The starting design is a 92-residue minibinder that lays a β-sheet across a largely helical face of a diacylglycerol kinase family lipid kinase from Dermacoccaceae. Every structure and every statement about binding here is a computed prediction, with no measurement behind it.

Target sequence (possibly one domain of the protein): MRSFHVIVNPAASGGAAATKGEELAQHLRRRGAEVALRRSPSPEAMNGLVAESVAAGAICVAAGGDGMVDSAVTPAVRQGATLAIAPLGRGNDFARQLGIPTKTDRLVEVLLRGEPSAVDVIDVGRRFVASSVYAGVDSHVSQIVNRRPWIPGLLQYPVAAVQGIATFAARSYRVTIDGKTYDYQGFSVVAANSGYYGKGMHIAPDADPTDGLLDVVMIATREGARFTRPRFIAKYPHVYRGTHTKLPEVTIARGREVTIEADNVEAYADGERLSALPVTARVVPGGLSVLR

Starting binder sequence: MTEEQARAILRAFLDDEDDDDDDFTEIDVDEYEFPNGVSLATYEYDGYIVVIVMTPLNEGGRYLAVVFMFEFDDDDDDDLTLVAVKPLEVDF

Structure prediction before any mutation:
């Protein structure tokens, strides 16, 4: 029978993540699994917690939202650990991409009977990233959301997007994908391993974290158009359905290595600041073993 | 959201009983709703750009809206200046 180390952030969701993790552990134990519940107070603690799981021969379960997954990816890749995901957060974008269920009975079945499978990750030099590396209006919007937790629930990203699009000046981007260069004036670039980010945006609808490729979404201005920025705001909701890919402002290309350059722009990865540009993102085919 | 809803929200935002159809033009008629019932609409009104983001509240018939009003420079569409932003509860 499988052994699990279920790792939760005790402060996440006002303590709700720890409660849900304990409930998951109880369900797994009722099904005959050995389960240790572990608490991770910070991303820095994850390396040690993953190491303990490996030493015990236990499956490391990242129990939480996308932040918990992000903190577990680098230790899991470096240590060769099999990671399981319990999608207990409000935004579970990587779990959604991988088809990991949120309902407890279905999740328990995946944990007990699922098989390790190799999925791709993004290497950004000093760490690995599960879902995406991005720069431009998307990173500006992420900053607004992170600084303004007082915006209620479902409005957080739409309101932040309006503010971000209204205040983000278009930049001159140079994006190099496997040696091919794209130069444009625009608002955004996203190098995506997973098709979802931002708690439900389907930014890269054809992204596949098992095909050894990144989908690079580039959003340019339209020269000579009136109301360019107001029209971009009006079209923003297309991203939630993935229909933005049909817009003339949007170019998508695929590759294994992506270098993004623009002056005075910060890059983000999976909701966290990464560095100033330039950044290079490289797919690592099969770099992470995920139970699913 | 409907144009009728947007006009009611804008009237409440401006605290104004008058409604002038000539001053209120939707920018981009290809409006989309978010998957979870949140809607967004963008209008040009009396030289301003107005953006309304709206979500239903748990009680039927009530909504929370956030209204942005921007000035824009006709010669440079990249120059939006926030004039006002205000949350409103509305009932339809």
């Amino acid at each position: 029978m499988r052994s699990f180390h279920v790792i939760v952030n005790p402060a996440a969701s006002g303590g709700a993540a720890a409660t849900k993790g304990e409930e998951l552990a109880q369900h797994l134990r009722r099904r005959g699994a050995e389960v240790a519940l572990r608490r991770s107070p910070s991303p820095e603690a994850m390396n040690g917690l993953v190491a303990e799981s490996v030493a015990a021969g236990a499956i490391c379960v990242a129990a939480g939202g996308d932040g918990m997954v992000d903190s577990a990816v680098t230790p899991a890749v470096r240590q060769g650990a099999t990671l399981a995901i319990a999608p207990l957060g409000r935004g579970n974008d990587f779990a959604r991409q991988l088809g990991i269920p949120t309902k407890t009975d279905r999740l328990v079945e995946v944990l007990l009977r699922g098989e390790p499978s190799a999925v791709d990750v993004i290497d950004v030099g000093r760490r690995f990233v599960a879902s995406s590396v991005y720069a431009g209006v998307d990173s500006h919007v992420s900053q607004i959301v992170n600084r303004r937790p007082w915006i209620p629930g479902l409005l957080q990203y739409p309101v932040a997007a309006v503010q971000g699009i209204a205040t983000f000046a278009a930049r001159s981007y140079r994006v190099t994908i496997d040696g091919k260069t794209y130069d444009y004036q625009g608002f955004s670039v996203v190098a995506a391993n997973s098709g979802y980010y931002g708690k439900g945006m389907h930014i890269a609808p054809d992204a596949d974290p098992t095909d050894g490729l990144l989908d690079v979404v580039m959003i340019a201005t339209r020269e000579g158009a009136r109301f360019t920025r107001p029209r971009f705001i009006a079209k923003y909701p297309h991203v939630y359905r993935g229909t933005h890919t049909k817009l003339p402002e949007v170019t998508i290309a695929r590759g294994r290595e992506v270098t993004i350059e623009a002056d005075n722009v910060e890059a983000y990865a999976d909701g966290e600041r990464l560095s100033a540009l330039p950044v290079t993102a490289r797919v690592v085919p099969g770099g992470l073993s995920v139970l699913r | 959201m409907t144009e009728e809803q947007a006009r009611a929200i804008l009237r409440a935002f401006l605290d104004d009983e008058d409604d002038d159809d000539d001053d209120f033009t939707e920018i981009d008629v290809d409006e989309y709703e978010f998957p979870n019932g949140v809607s967004l609409a963008t209008y040009e009104y009396d030289g301003y750009i107005v953006v309304i983001v709206m979500t239903p509240l748990n009680e039927g018939g009530r909504y929370l809206a956030v209204v942005f009003m921007f000035e824009f420079d006709d010669d440079d569409d990249d120059d939006l200046t926030l004039v006002a932003v205000k949350p409103l509860e509305v009932d339809f």

The binder's sheet covers two stretches of the target, roughly Pro152 to Ala166 and Phe227 to Arg241, mostly through hydrophobic side chains. Binder Phe34 lies near target Tyr240 at one end, while binder Ile27 and Phe72 meet target Phe227 at the other. Each round is compared with the template, meaning the best design so far. Substituted residues always belong to the binder.

Round 1 combines Asp30Glu in the first strand with Glu33Ala in the second. Asp30 has no lasting contact with the target, and Glu33 only grazes target Arg241. The calculation favors the pair, and the variant becomes the template. Glu30 just reaches target Ala234 and His238, Ala33 rests against target Pro237, and binder Tyr32 gains a backbone hydrogen bond to target Arg241. A small nonpolar side chain may let this edge settle closer to the proline ring, although the two contributions cannot be separated.

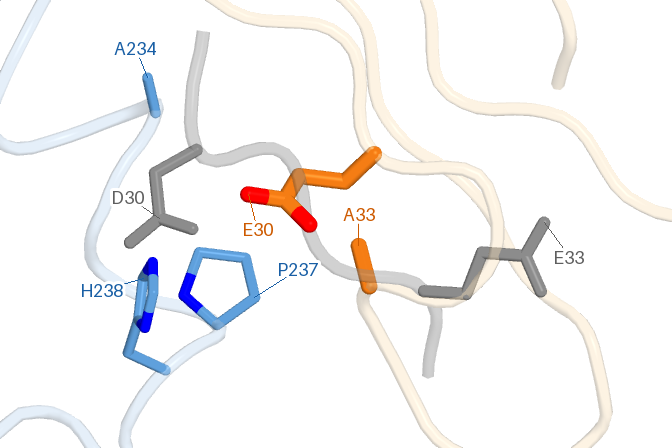
Asp30Glu and Glu33Ala near target Ala234, Pro237 and His238, with old side chains in gray, new ones in orange and target residues in blue. Only one of the repeated predictions is pictured each time, with dashes for its possible hydrogen bonds; the text goes by what most predictions agree on, which may be fewer bonds.

Round 2 makes the single substitution Ile27Ser in the first strand, where the isoleucine lies against target Phe227 and Arg231. It is predicted to be very harmful, and the binder can no longer be placed reliably. Serine is small and polar, so it probably fails to cover the aromatic ring and the aliphatic part of the arginine.

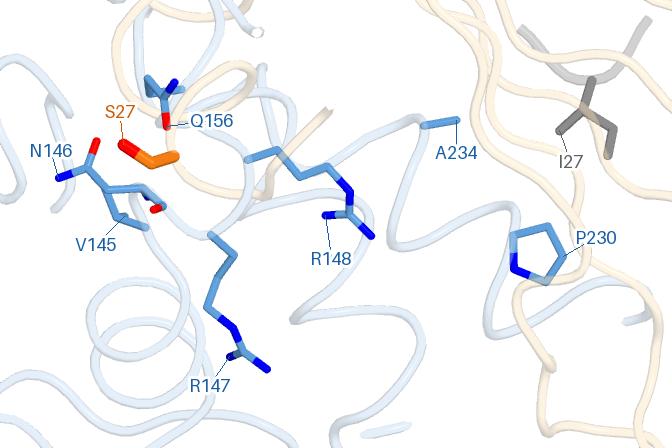
Ile27Ser laid onto the template's pose, with target residues including Pro230 and Ala234.

In round 3, Phe72Tyr and Leu80Gly alter two loop positions. Phe72 contacts target Phe227 and Pro230, and Leu80 contacts target Ala166 and Arg229. The calculation strongly disfavors this variant and finds no dependable binding geometry. Glycine removes a hydrophobic side chain and loosens the loop, while tyrosine brings a hydroxyl to a nonpolar contact. Either could be responsible.

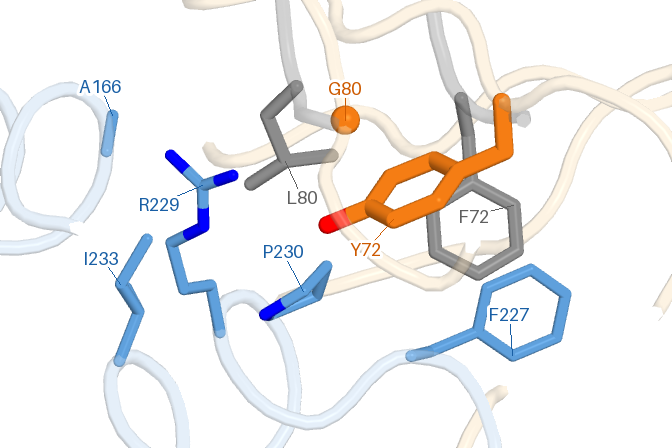
Phe72Tyr and Leu80Gly beside target Ala166, Phe227, Arg229, Pro230 and Ile233.

Round 4 pairs Ile27Arg with Leu40Trp. Ile27 sits against target Phe227 and Arg231, and Leu40, in the third strand, against target Ala234 and Pro237. Together they are predicted to do severe harm, leaving the position of the binder uncertain. Arginine would put a positive charge beside target Arg231, and tryptophan may be too bulky to fit against the helix, but this round cannot distinguish the two effects.

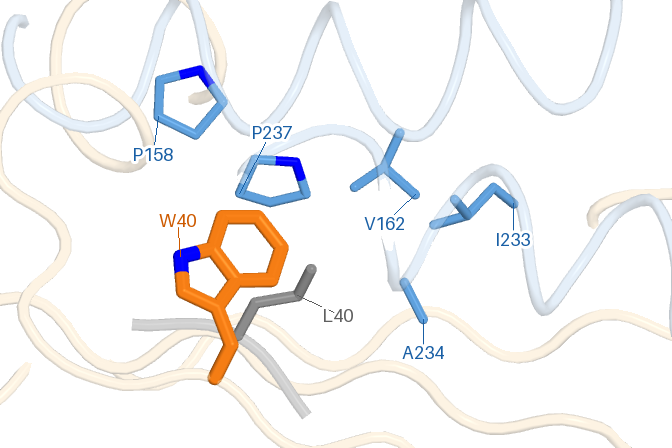
Leu40Trp laid onto the template's pose, among target Pro158, Val162, Ile233, Ala234 and Pro237.

Round 5 introduces Glu30Lys and Phe68Trp. Glu30 lightly touches target Ala234 and His238, while Phe68, in the fifth strand, covers target Val159 and Val162. The combination is disfavored by the calculation. Trp68 keeps both valine contacts and adds a hydrogen bond to target Gln163, but Lys30 finds no stable partner. The salt bridge between binder Asp28 and target Lys235 is lost, as are the Tyr32 hydrogen bond and the Ala33 contact. Lysine may be unwelcome near target Lys235 and Arg241, or the larger ring may shift the sheet.

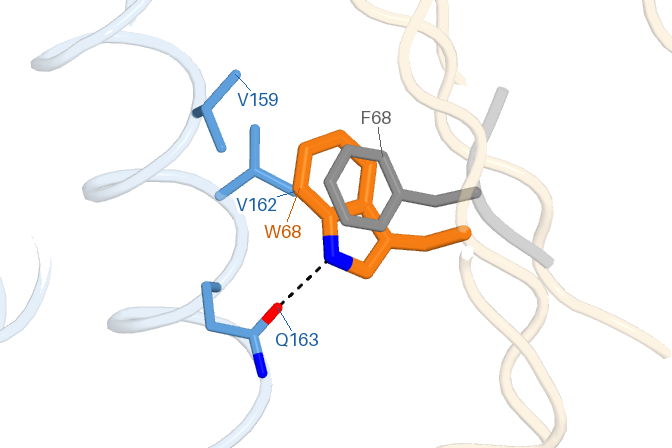
Phe68Trp with target Val159, Val162 and Gln163.

Round 6 tests Ile27Asp, replacing the side chain that meets target Phe227 and Arg231. The predicted harm is large, and no trustworthy complex emerges. A carboxylate could in principle pair with Arg231, but the result suggests that this opportunity does not make up for the lost nonpolar surface.

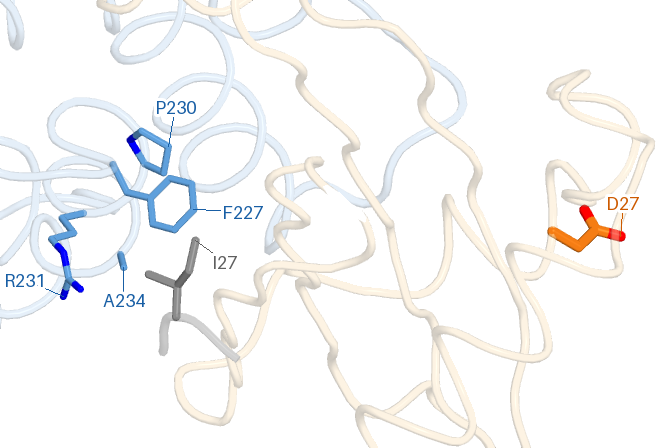
Ile27Asp laid onto the template's pose, near target Phe227, Pro230, Arg231 and Ala234.

Val66Ala and Leu82Ser make up round 7. Val66, in the fifth strand, contacts target Val159, and Leu82, in the sixth, brushes target Arg148. This variant is heavily disfavored by the calculation. Ala66 only skims target Leu155 and Val159, and Ser82 makes no persistent contact. Binder Val38 also loses target Leu155, and binder Leu40 loses target Ala234. Shrinking two hydrophobic side chains likely loosens the interface or the sheet itself.

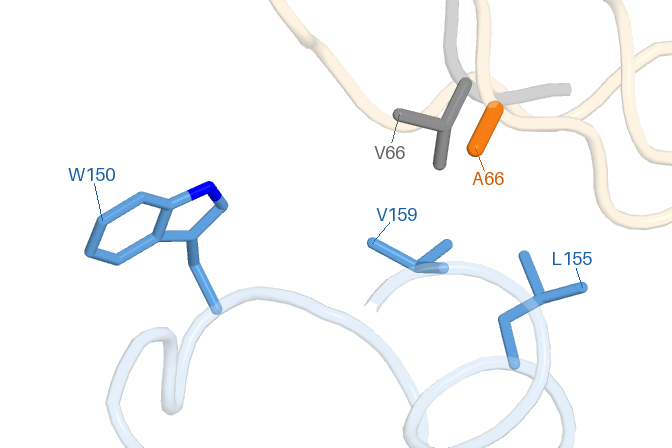
Val66Ala with target Trp150, Leu155 and Val159.

Round 8 joins Phe70Val in the fifth strand with Asp77Ser in the following loop. Phe70 spans target Val162 and Ala166, whereas Asp77 has only a glancing contact with target Arg229. The pair is predicted to be very harmful. Val70 loses Val162 and scarcely reaches Ala166, Ser77 has no regular partner, and binder Phe72 loses target Pro230. The missing ring is the likelier cause, given how little Asp77 touches, though neither substitution is tested alone.

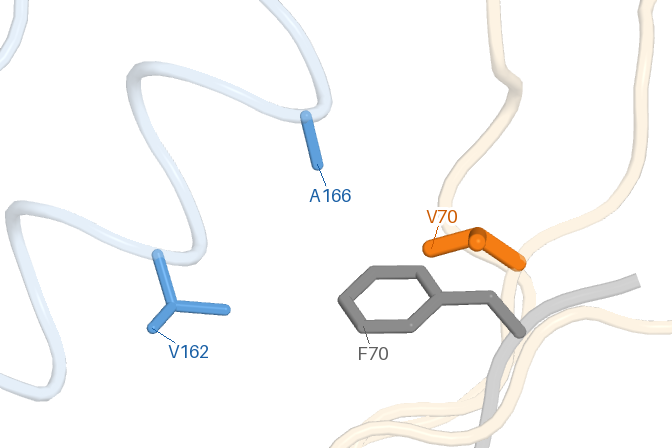
Phe70Val with target Val162 and Ala166.

Round 9 changes only Leu40, which contacts target Ala234 and Pro237, through Leu40Phe. The calculation disfavors it by a wide margin. Phe40 actually spreads further, touching target Pro158, Val162, Tyr236 and Pro237, but the Tyr32 hydrogen bond to target Arg241 and the Ala33 contact with target Pro237 disappear. The ring may prop up the neighboring edge of the sheet, which would also fit the result with tryptophan. A side chain that touches more of the target does not necessarily improve the interface.

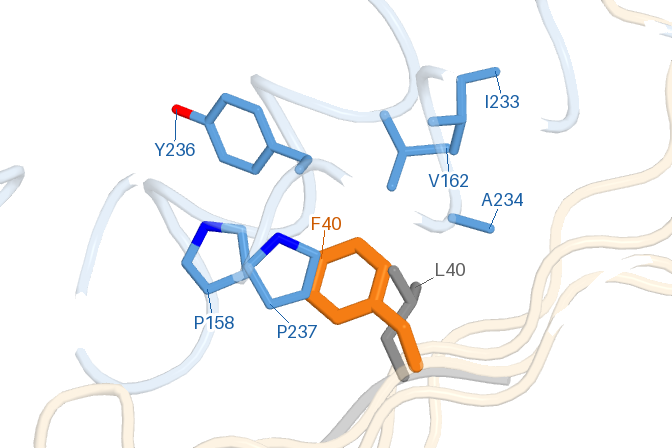
Leu40Phe among target Pro158, Val162, Ile233, Ala234, Tyr236 and Pro237.

Round 10 combines Phe34Tyr with Phe70Val. Phe34, in the second strand, nestles among target Pro158, Ala161, Pro237 and Tyr240, and Phe70 covers target Val162 and Ala166. Severe harm is predicted, and the binder has no well-defined placement. Phe70Val is shared with round 8, which strengthens the suspicion that this position needs a large side chain. The effect of the tyrosine cannot be read from this pair.

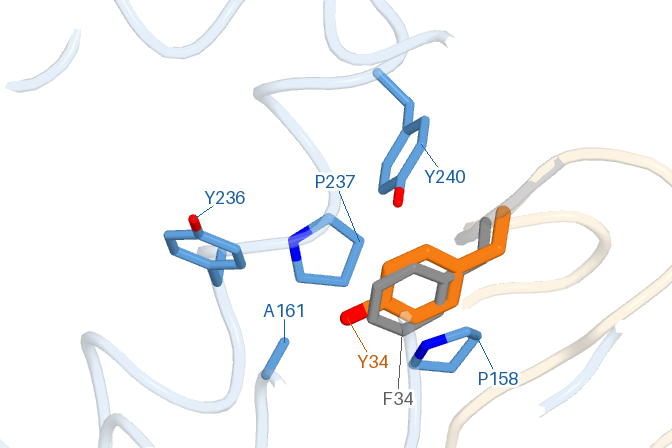
Phe34Tyr with target Pro158, Ala161, Tyr236, Pro237 and Tyr240.

In round 11, Phe34Tyr is accompanied by Phe68Gln. Phe34 has the contacts just described, and Phe68 lies over target Val159 and Val162. The pair is predicted to be helpful, and both substitutions enter the template. Tyr34 retains target Pro158, Pro237 and Tyr240, while Gln68 forms a hydrogen bond to the backbone of target Val159. Binder Val53 gains target Pro158, and binder Phe70 gains target Gln163. A slimmer, flexible side chain at position 68 may let the sheet sit closer, although credit cannot be assigned to one substitution. Tyrosine is evidently tolerated in this combination, which points further to Phe70Val as the problem in round 10.

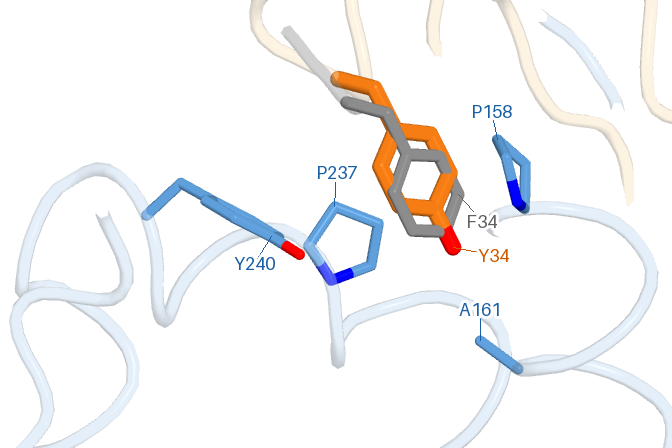
Phe34Tyr with target Pro158, Ala161, Pro237 and Tyr240.

Round 12 makes the loop substitution Asp79Pro. Asp79 lies against target Arg229 and forms a salt bridge with it. The proline is favored by the calculation and is carried forward. Pro79 instead contacts target Thr167, Phe168 and Ala169, and binder Asp76 gains a hydrogen bond to the backbone of target Thr228. Further away, Tyr34 picks up target Tyr157 and Ala161, while Glu30 loses a salt bridge with target Lys235. Proline probably stiffens this acidic loop and offers a nonpolar surface that outweighs the lost charge pairing.

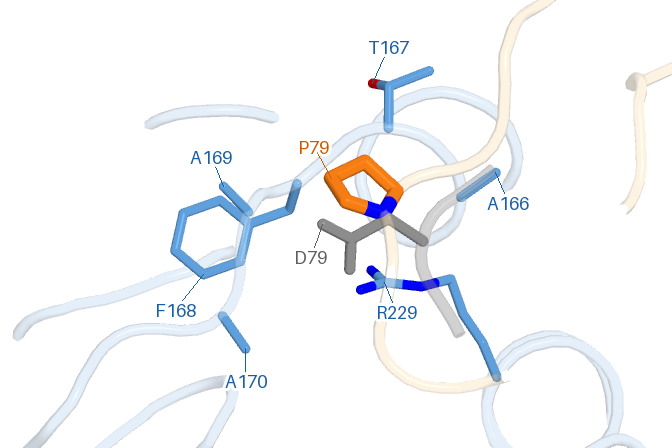
Asp79Pro beside target Ala166 to Ala170 and Arg229.

Round 13 applies Ile27Arg alone to the updated template, in which Ile27 contacts target Phe227, Pro230 and Arg231. It is strongly disfavored by the calculation, with no reliable docking. Arginine is therefore damaging even without Leu40Trp, presumably because a long, positively charged side chain suits neither the nonpolar patch nor the arginines around it.

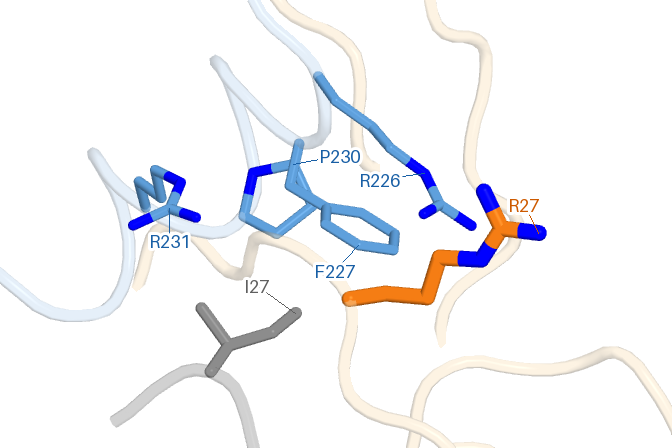
Ile27Arg laid onto the template's pose, near target Arg226, Phe227, Pro230 and Arg231.

Round 14 pairs Asp16Gly with Ile27Leu. Asp16 is a loop residue without a consistent target contact, and Ile27 again meets target Phe227, Pro230 and Arg231. The variant is predicted to be very harmful, and its binding mode is unresolved. Leucine keeps the hydrophobicity, so the contacts offer no simple explanation. The β-branched shape of isoleucine may matter in this strand, or glycine may destabilize the binder.

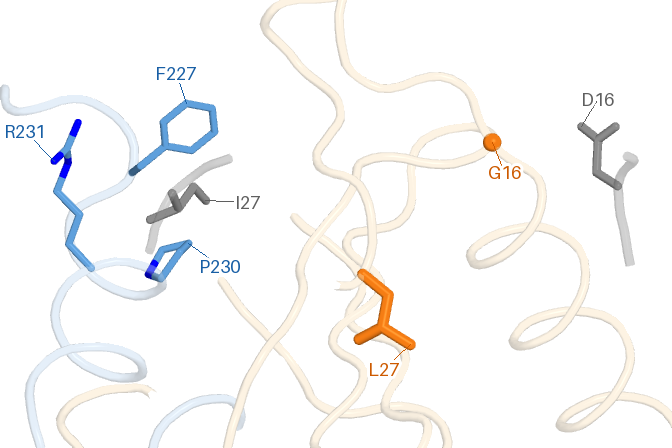
Ile27Leu and Asp16Gly laid onto the template's pose, with target Phe227, Pro230 and Arg231.

The best design overall is the template from round 12, carrying Asp30Glu, Glu33Ala, Phe34Tyr, Phe68Gln and Asp79Pro. The calculation favors it greatly over the starting design and models its interface with confidence.

Final binder sequence: MTEEQARAILRAFLDDEDDDDDDFTEIDVEEYAYPNGVSLATYEYDGYIVVIVMTPLNEGGRYLAVVQMFEFDDDDDDPLTLVAVKPLEVDF

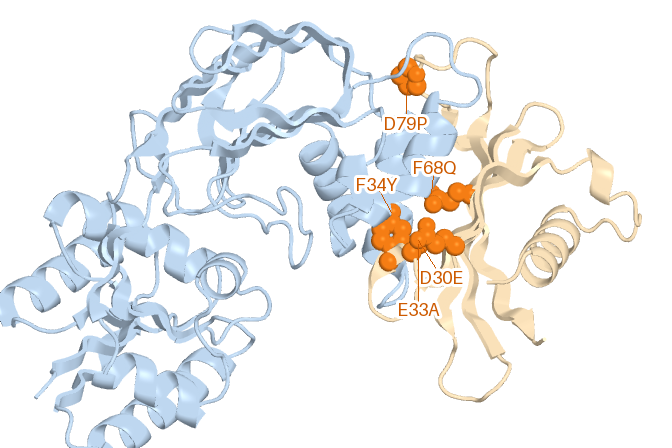
The whole final complex, with the target in pale blue, the binder in pale orange and the side chains that differ from the start as orange spheres.

For this target, the predictions favor a hydrophobic sheet with closely fitted side chains. Binder position 27 is best left as isoleucine against target Phe227, Pro230 and Arg231, and position 40 as leucine against target Ala234 and Pro237. With less certainty, since they were changed only in pairs, the results support keeping Phe70 over target Val162 and Ala166, along with Val66, Phe72 and Leu80. An aromatic ring at position 34 fits between target Pro158 and Tyr240, and in the favored combinations a small residue occupies position 33 and glutamine position 68.

At the rim, the final model pairs binder Asp28 with target Lys235 and binder Glu30 with target His238 and Arg241. Proline at position 79 is favored against target Thr167 to Ala169, even at the cost of a salt bridge. The predictions argue against polar or charged residues at position 27, aromatic bulk at position 40, and trimming the large hydrophobic side chains to small ones, and more tentatively against positive charge at position 30.